# Shaping a nanobody against MazF

The target is the mRNA interferase MazF from the Bacteroidota/Chlorobiota group, a member of a family of bacterial toxins that cut RNA.

Target sequence: MTKGKIILVPFPFDDFSGAKVRPAVCLTNEIGFYNHVVIAFISSQLPPSLEPTDVLIEKKSKDFKPTGLSVDSVIKLHKIVTIPKNLIKRQLGFLSTMQQTEIDKKLKILFDL

Starting nanobody: EVKLVESGGGLVQPGGSLRLSCAASGFISGILLVGWYRQTPGKQRDLVADINRGGSTNYGDSVKGRFTISRDNTKNTVYLQMNSLKPEDTAVYYCAAFVFTDGFGRYWGQGTQVTVSS

Structure prediction before any mutation:
């Protein structure tokens, strides 16, 4: 089950050298026969103002250590892509239930639901 | 930037052991994952083992049960204990670190030769 995991994926996805990878969060479990997963990218670059659908992950939070991230980070929920599960290079950690609930709320905002 | 320095390679007989070390310096607080890869001539670098910030480890199938990755955070050093070495373990072993900063990337050490032969 993939939902809520923080992972490393190649980016750009056509860069088979393995030189560039990005952290992402899995928004779904495995989908369909081909085990696709919907992910959102995570950035270490904190903007001066957050977008309404950004989810902030702060080092000071008690939920931070299980994420496996190293610095204050933001989940960019609008930067969504579907990938086959086998592109996932490594799990770094996972989000807490509270963090996943926040994501669920902000996904509703993103899609006007 | 991150600098990685490997040590501990050498010549060993089949069935023997070696311990590789990877000392990290520079922007080490940004490291998300450290791993060992190995490469034989004409082939791509294959994952041997890695360890994430939470201490979770991952191993290539051919080394499970024989190799152990570990970390000493006080020395900023990751170790690869290689036991029951076989001739097919002969390769250049590279330490790699995945770093989450402004510029995202993987940093490599210079590599250390491991040769297993009688």
């Amino acid at each position: 089950m993939t939902k809520g995991k923080i992972i490393l994926v190649p980016f750009p996805f056509d860069d088979f050298s393995g030189a560039k990878v990005r952290p992402a969060v899995c928004l779904t479990n495995e989908i369909g026969f081909y085990n696709h997963v919907v992910i959102a990218f995570i950035s270490s670059q904190l903007p001066p103002s957050l977008e309404p659908t950004d989810v902030l992950i702060e080092k000071k939070s008690k939920d931070f250590k299980p994420t496996g991230l190293s610095v204050d980070s933001v989940i960019k929920l609008h930067k969504i892509v579907t990938i086959p599960k086998n592109l996932i290079k490594r799990q770094l950690g996972f989000l807490s239930t509270m963090q996943q609930t926040e994501i669920d709320k902000k996904l509703k905002i993103l899609f006007d639901l | 930037e991150v600098k990685l320095v490997e040590s501990g390679g050498g010549l060993v007989q089949p069935g023997g052991s070696l311990r590789l070390s990877c000392a990290a310096s520079g922007f080490i607080s940004g490291i998300l994952l450290v791993g060992w890869y190995r490469q034989t001539p004409g082939k791509q670098r294959d994952l041997v083992a890695d360890i994430n910030r939470g201490g979770s480890t991952n191993y290539g199938d051919s080394v499970k049960g024989r190799f152990t990755i570990s970390r000493d955070n006080t020395k900023n050093t990751v170790y690869l204990q290689m036991n029951s070495l076989k001739p097919e373990d002969t390769a250049v072993y590279y330490c790699a670190a995945f770093v989450f900063t402004d510029g995202f990337g993987r940093y490599w050490g210079q590599g250390t030769q491991v040769t297993v032969s009688s």

The site on MazF combines strand residues (L8, V21 to P23, I42, S43, S73 and R90 to L92), loops that include S44, Q45 and G68 to V71, and the helical residues K65 and P66. The nanobody meets it with three binding loops, CDR1, CDR2 and CDR3. Numbering runs sequentially along each chain and follows no antibody scheme.

All structures and outcomes here are computed rather than measured, with each effect coming from a comparison of how predicted interfaces score. Each candidate makes several replacements in the current lead, which at first is the starting nanobody.

## The nonpolar contacts and their neighbours

What do L32→S in CDR1 and F98→W and T101→L in CDR3 do?

Result: The candidate is expected to be a much weaker binder. In the current lead, L32 rests against MazF's L69, S70 and L92, F98 covers the target's L8 and V21, and T101 only grazes its S44. The candidate has no reliable predicted placement. Serine may leave a nonpolar patch uncovered, and tryptophan may be too bulky.

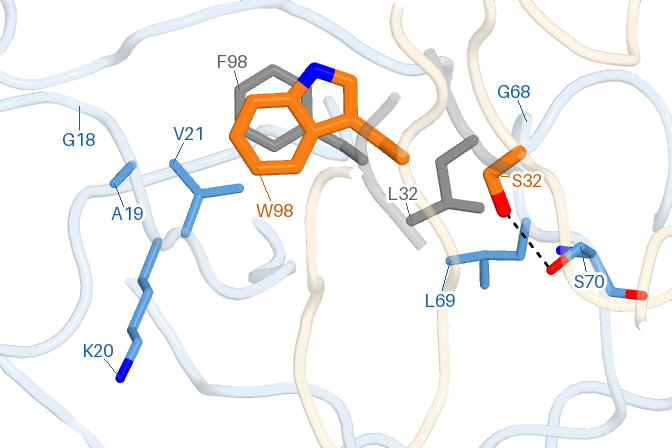
L32→S and F98→W near MazF's V21, L69 and S70, with old side chains in gray, new ones in orange and target residues in blue. Here and below, any dashes link polar atoms that lie close in one sampled model; the text follows the consensus of the predictions, so the two can differ.

How does CDR1 respond to G30→S, I31→L and L32→F?

Result: These replacements are predicted to impair binding severely. The backbone of binder G30 originally hydrogen-bonds to target S70, which I31 just brushes. No convincing complex emerges afterwards. Larger side chains at 30 and 32 could crowd a loop that lies close to the target.

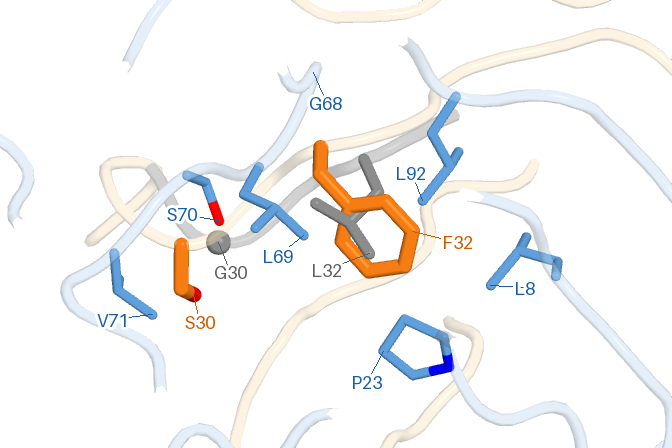
L32→F and G30→S beside MazF's L69, S70 and L92.

What about L33→W in CDR1 with F100→L and F104→I in CDR3?

Result: This candidate is far inferior by the score. Before the change, binder L33 leans on target R90, F100 sits among the target's P23, I42, S43, S44 and L69, and F104 lies over its R22 and P23. The new contacts cannot be assigned with confidence, but keeping all three positions hydrophobic is evidently not enough.

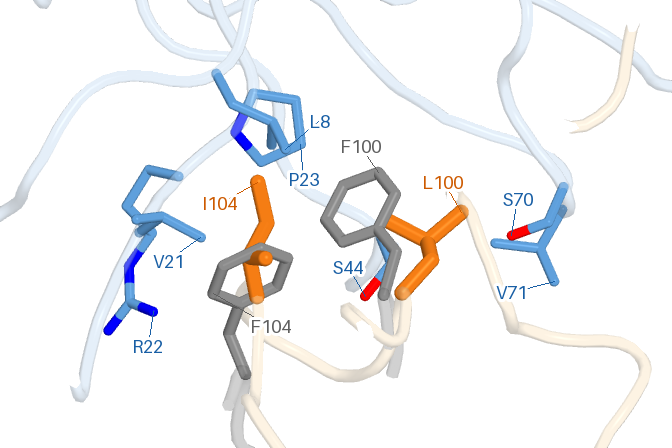
F100→L and F104→I, overlaid on the earlier design's pose, near MazF's R22, P23 and S44.

What happens with D50→L in CDR2 and F100→I in CDR3?

Result: A much weaker binder is expected, and its position on MazF is uncertain. Leucine cannot form the salt bridge that binder D50 makes with target R90, while branched isoleucine may fit poorly where the flat F100 ring sits. Either could account for the drop.

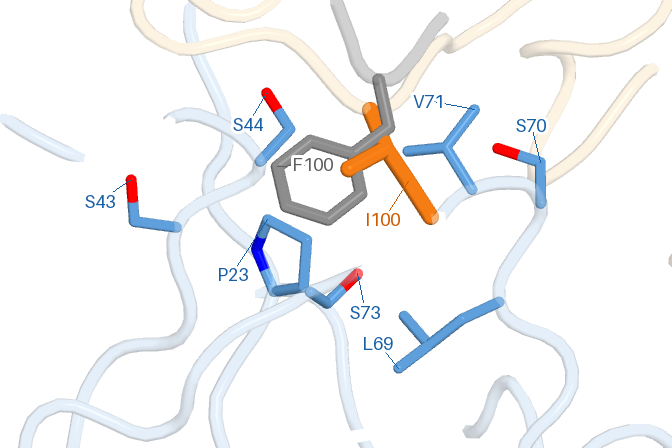
F100→I, overlaid on the earlier design's pose, among MazF's P23, S43, S44 and L69.

## CDR3 and the CDR2 flank

How do D102→P and G103→D in CDR3 fare?

Result: The pair is predicted to improve binding, and this candidate becomes the current lead. Binder D102 only skims target S44 and Q45, whereas proline settles against Q45. Position 103 makes no consistent contact before or after. The added packing may help, as may a stiffer loop.

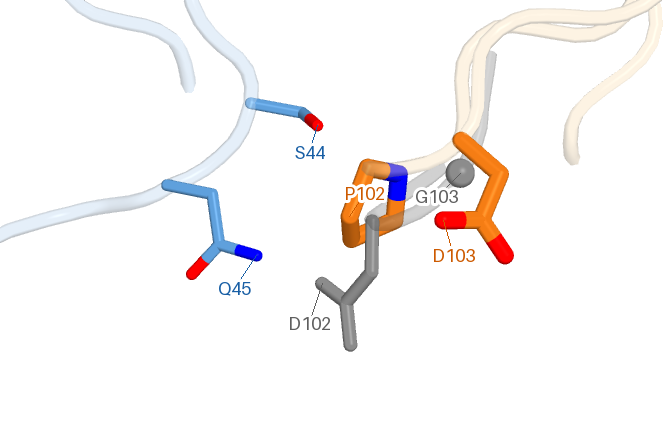
D102→P and G103→D next to MazF's S44 and Q45.

What follows from two aspartates, N58→D in CDR2 and F98→D in CDR3?

Result: The candidate is inferior by the score. Binder N58 lies against target R90, but D58 hardly reaches it despite the complementary charge. D98 touches target L8 and V21, where the current lead's F98 touches V21, and placing a charge against these nonpolar residues is probably costly. Binder R106 also ends up near target K89, another positive charge.

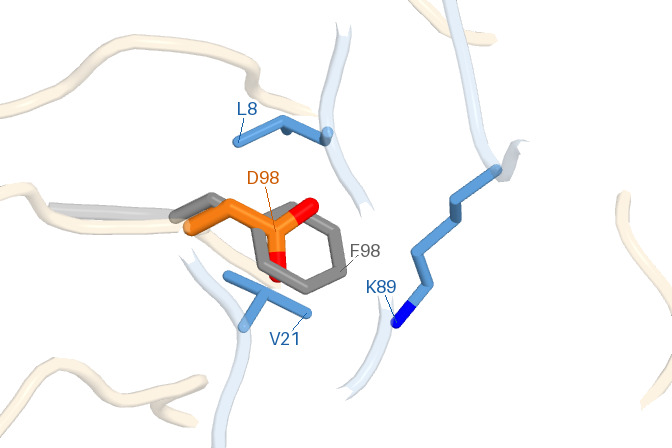
F98→D with MazF's L8, V21 and K89.

What is the effect of G54→V and N58→M in CDR2 with F104→G in CDR3?

Result: This candidate is expected to be a stronger binder and takes over as the current lead. Valine reaches target P66, where glycine has no lasting contact, and methionine keeps the packing on target R90. Binder R53 also regains contact with target G68. G104 gives up the ring's contacts with MazF's R22 and P23 and merely brushes K20, so the CDR2 gains may outweigh that loss, or CDR3 may benefit from flexibility.

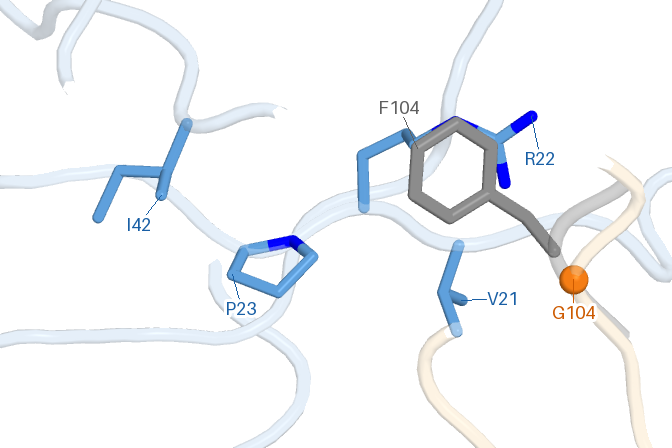
F104→G beside MazF's V21, R22 and P23.

Where do R53→G and M58→Y in CDR2, plus P102→D in CDR3, take the design?

Result: They are predicted to impair binding greatly. Binder R53 lies along target G68 and S70 and hydrogen-bonds to the L69 backbone, and glycine does none of this. Y58 scarcely meets target R90. Binder S56 loses a hydrogen bond to R90 and L32 leaves target S70, although binder S29 gains a backbone bond there. D102 keeps proline's contacts with target R22 and Q45, which points to CDR2 as the likelier cause.

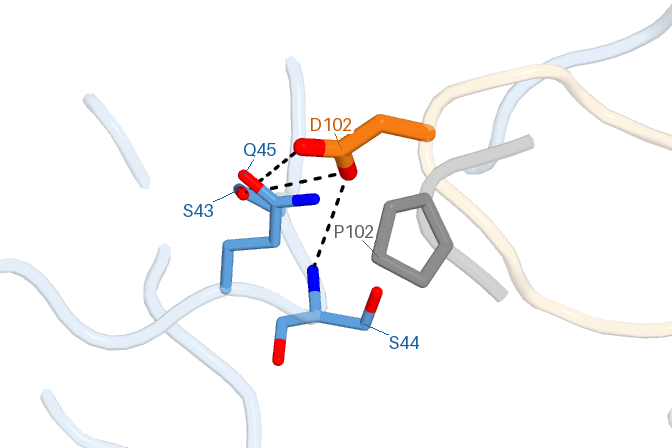
P102→D near MazF's S43, S44 and Q45.

How does CDR2 take D50→E and V54→Q?

Result: By the score, the candidate is far inferior. Binder E50 keeps the salt bridge to target R90 but no longer packs against it, while Q54 stays on target P66 and adds hydrogen bonds to the K65 and P66 backbones. Binder L33 gains contact with target L8 and L92. However, binder R53 leaves target G68, and hydrogen bonds from S56 to target R90 and from P102 to target R22 disappear. The longer side chains may push the nanobody out of register.

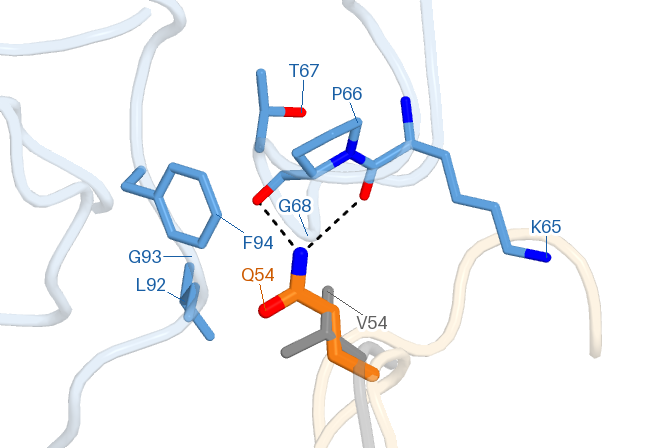
V54→Q alongside MazF's K65, P66 and G68.

## Around MazF's I42 to Q45

What comes of R53→T in CDR2 with F100→Y and G104→D in CDR3?

Result: The candidate is expected to be a far weaker binder, with no dependable bound arrangement. Threonine probably lacks the reach of binder R53 along target G68 to S70. Tyrosine adds a hydroxyl where F100 is already closely surrounded, and aspartate adds a charge where G104 grazes target K20. Their effects cannot be separated.

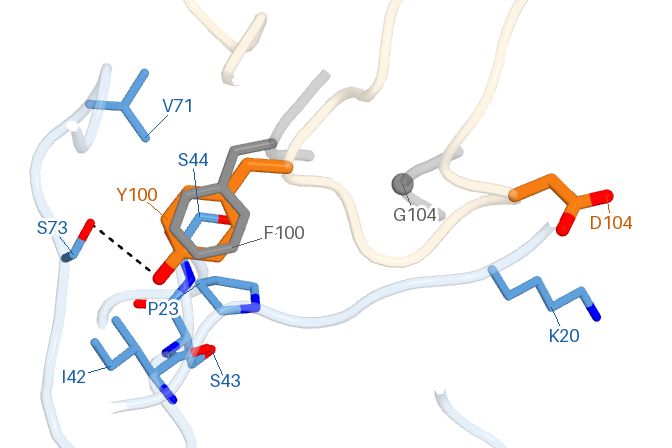
F100→Y and G104→D near MazF's K20, P23, I42 and S73.

What if CDR3 receives F98→I, F100→H and P102→D?

Result: The candidate is superior by the score and becomes the current lead. Binder I98 touches both L8 and V21 on the target, where F98 touches only V21. H100 keeps a ring against target P23 and S44, trading phenylalanine's other packing for hydrogen bonds to S73, to the I42 backbone and, through its own backbone, to S44.

Binder D102 retains the backbone bond to target R22 and adds a salt bridge with it. It leaves target Q45, packs against S43, and hydrogen-bonds to S43 and the S44 backbone. This polar network plausibly suits the serine-rich patch, offsetting binder L32's lost contact with target S70. Aspartate at 102 makes fewer contacts in the designs with F100, so its value seems to depend on its neighbours.

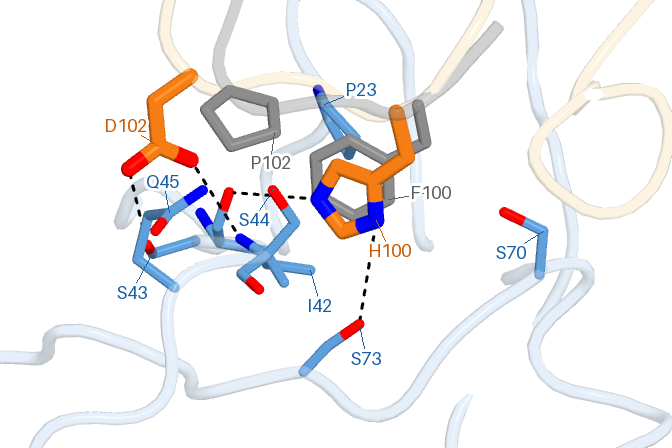
F100→H and P102→D among MazF's I42, S43, S44 and S73.

How does the same loop handle D102→P, G105→M and R106→L?

Result: The combination is predicted to impair binding. Proline keeps only the backbone bond to target R22, losing the salt bridge and the bonds to S43 and S44. Binder H100 also loses its backbone bond to target S44. Positions 105 and 106 remain at the fringe near target A19, apparently offering little in return.

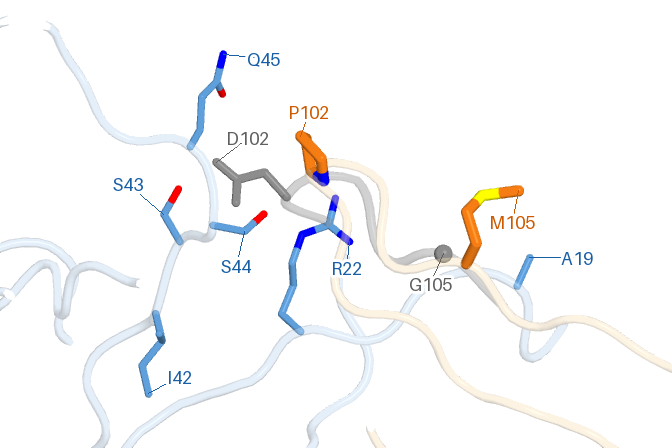
D102→P and G105→M with MazF's A19, R22, S43 and S44.

## Across the three binding loops

What do L33→Q, R53→Q and G105→Y, one in each CDR, bring?

Result: A much weaker binder is expected, and it cannot be placed reliably on MazF. Glutamine may be a poor substitute both for binder L33 against the stem of target R90 and for R53 along target G68 to S70. Tyrosine also adds bulk where G105 just skims target V21.

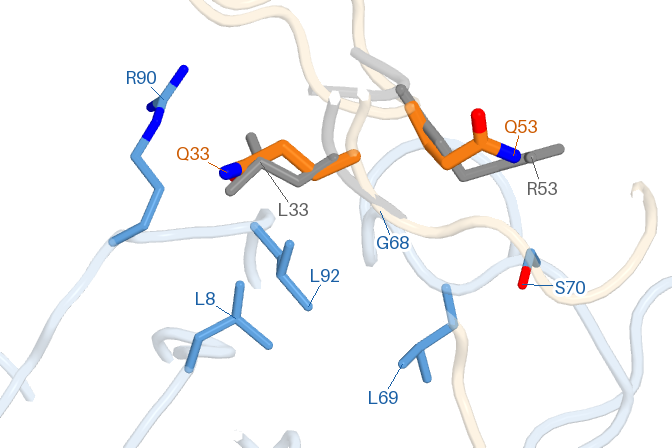
R53→Q and L33→Q near MazF's G68, L69, S70 and R90.

What changes with N52→I and S56→Y in CDR2 and D102→T in CDR3?

Result: This candidate is inferior by the score. Binder N52 hydrogen-bonds to the backbone of target Q91 and L92, whereas isoleucine only rests on R90 and L92. Y56 keeps the backbone bond to target R90 but loses serine's side-chain bond. T102 exchanges the aspartate network for packing on target Q45, and binder H100's bonding to target S44 rearranges. Packing seems not to repay the lost polar contacts.

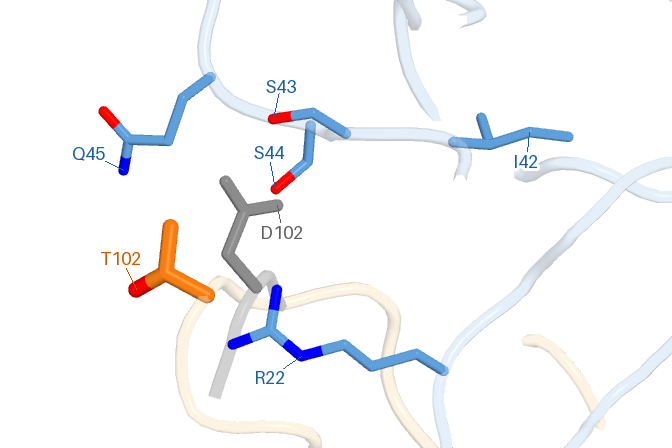
D102→T beside MazF's R22, S43, S44 and Q45.

How do L32→I in CDR1 and N52→F in CDR2 compare with the current lead?

Result: They are predicted to impair binding sharply, leaving no trustworthy model of the complex. Binder L32 and N52 both meet target L92 beforehand. Phenylalanine cannot supply asparagine's side-chain hydrogen bonds, and isoleucine's different branching may fit less well against target L69 and L92.

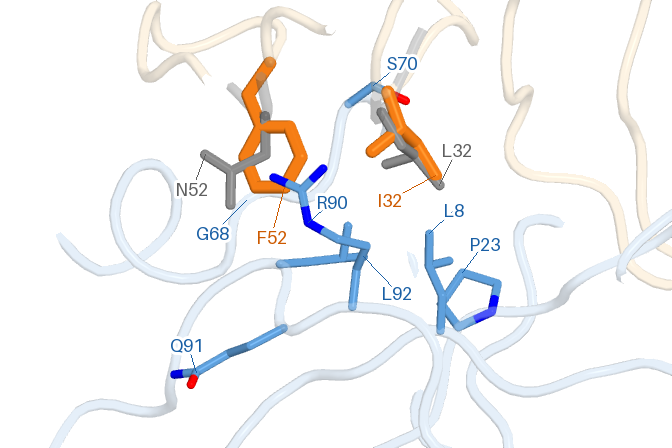
L32→I and N52→F near MazF's R90, Q91 and L92.

What about L33→I in CDR1 with H100→M and G104→L in CDR3?

Result: The candidate is expected to be a weaker binder. I33 adds target L92 to its R90 contact, and L104 covers target V21 to P23, which glycine hardly engages. M100 still lies against target P23 and S44 but lacks histidine's hydrogen bonds. Binder D102 also loses target S43, and I98 loses V21. These losses probably outweigh the added nonpolar contact.

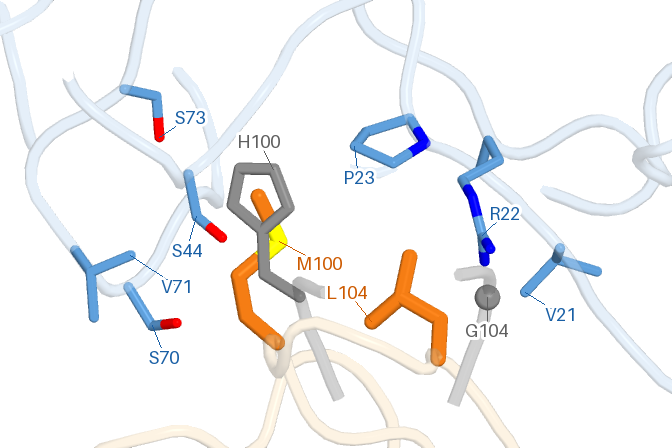
H100→M and G104→L with MazF's V21, R22, P23, S44 and S73.

## The whole interface

The best design is the current lead established by F98→I, F100→H and P102→D. Relative to the start, it carries G54→V, N58→M, F98→I, F100→H, G103→D and F104→G, with position 102 back at its original aspartate. It is expected to be a much stronger binder than the starting nanobody, and its interface is predicted with confidence.

Final sequence: EVKLVESGGGLVQPGGSLRLSCAASGFISGILLVGWYRQTPGKQRDLVADINRVGSTMYGDSVKGRFTISRDNTKNTVYLQMNSLKPEDTAVYYCAAIVHTDDGGRYWGQGTQVTVSS

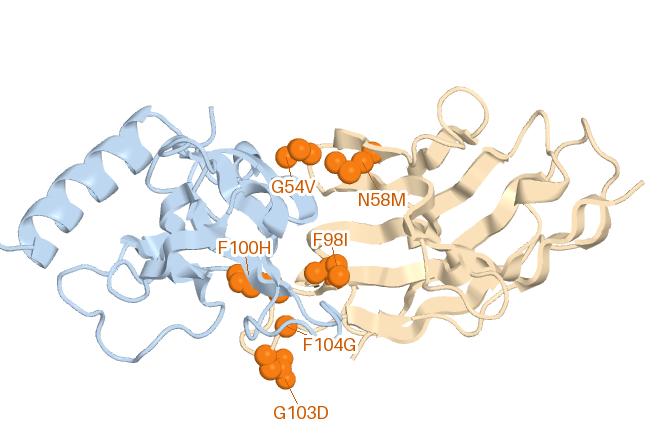
The final complex, with MazF in pale blue, the nanobody in pale orange and side chains that differ from the start as orange spheres.

## What MazF wants from a binder

Because every candidate combines replacements, preferences at single positions are inferences. Around MazF's R22, I42 to S44 and S73, the predictions favor polar partners in CDR3: a hydrogen-bonding histidine at 100 together with aspartate at 102. Against the target's L8 and V21, they favor a moderately sized nonpolar residue at 98, such as isoleucine. Binder position 104 can do without a side chain.

Around the target's R90 to L92, the favored binder has a short acid at 50, small hydrogen-bonding residues at 52 and 56, and leucine at 33 and methionine at 58 for packing. Along the target's P66 to S70, it has glycine at 30, leucine at 32, arginine at 53 and a compact nonpolar valine at 54.

The predictions argue against disturbing binder L32, D50 or R53, since every candidate that changes one of them fares far worse. They also disfavor a negative charge at 98, and trading the hydrogen bonds of N52, H100 and D102 for packing alone.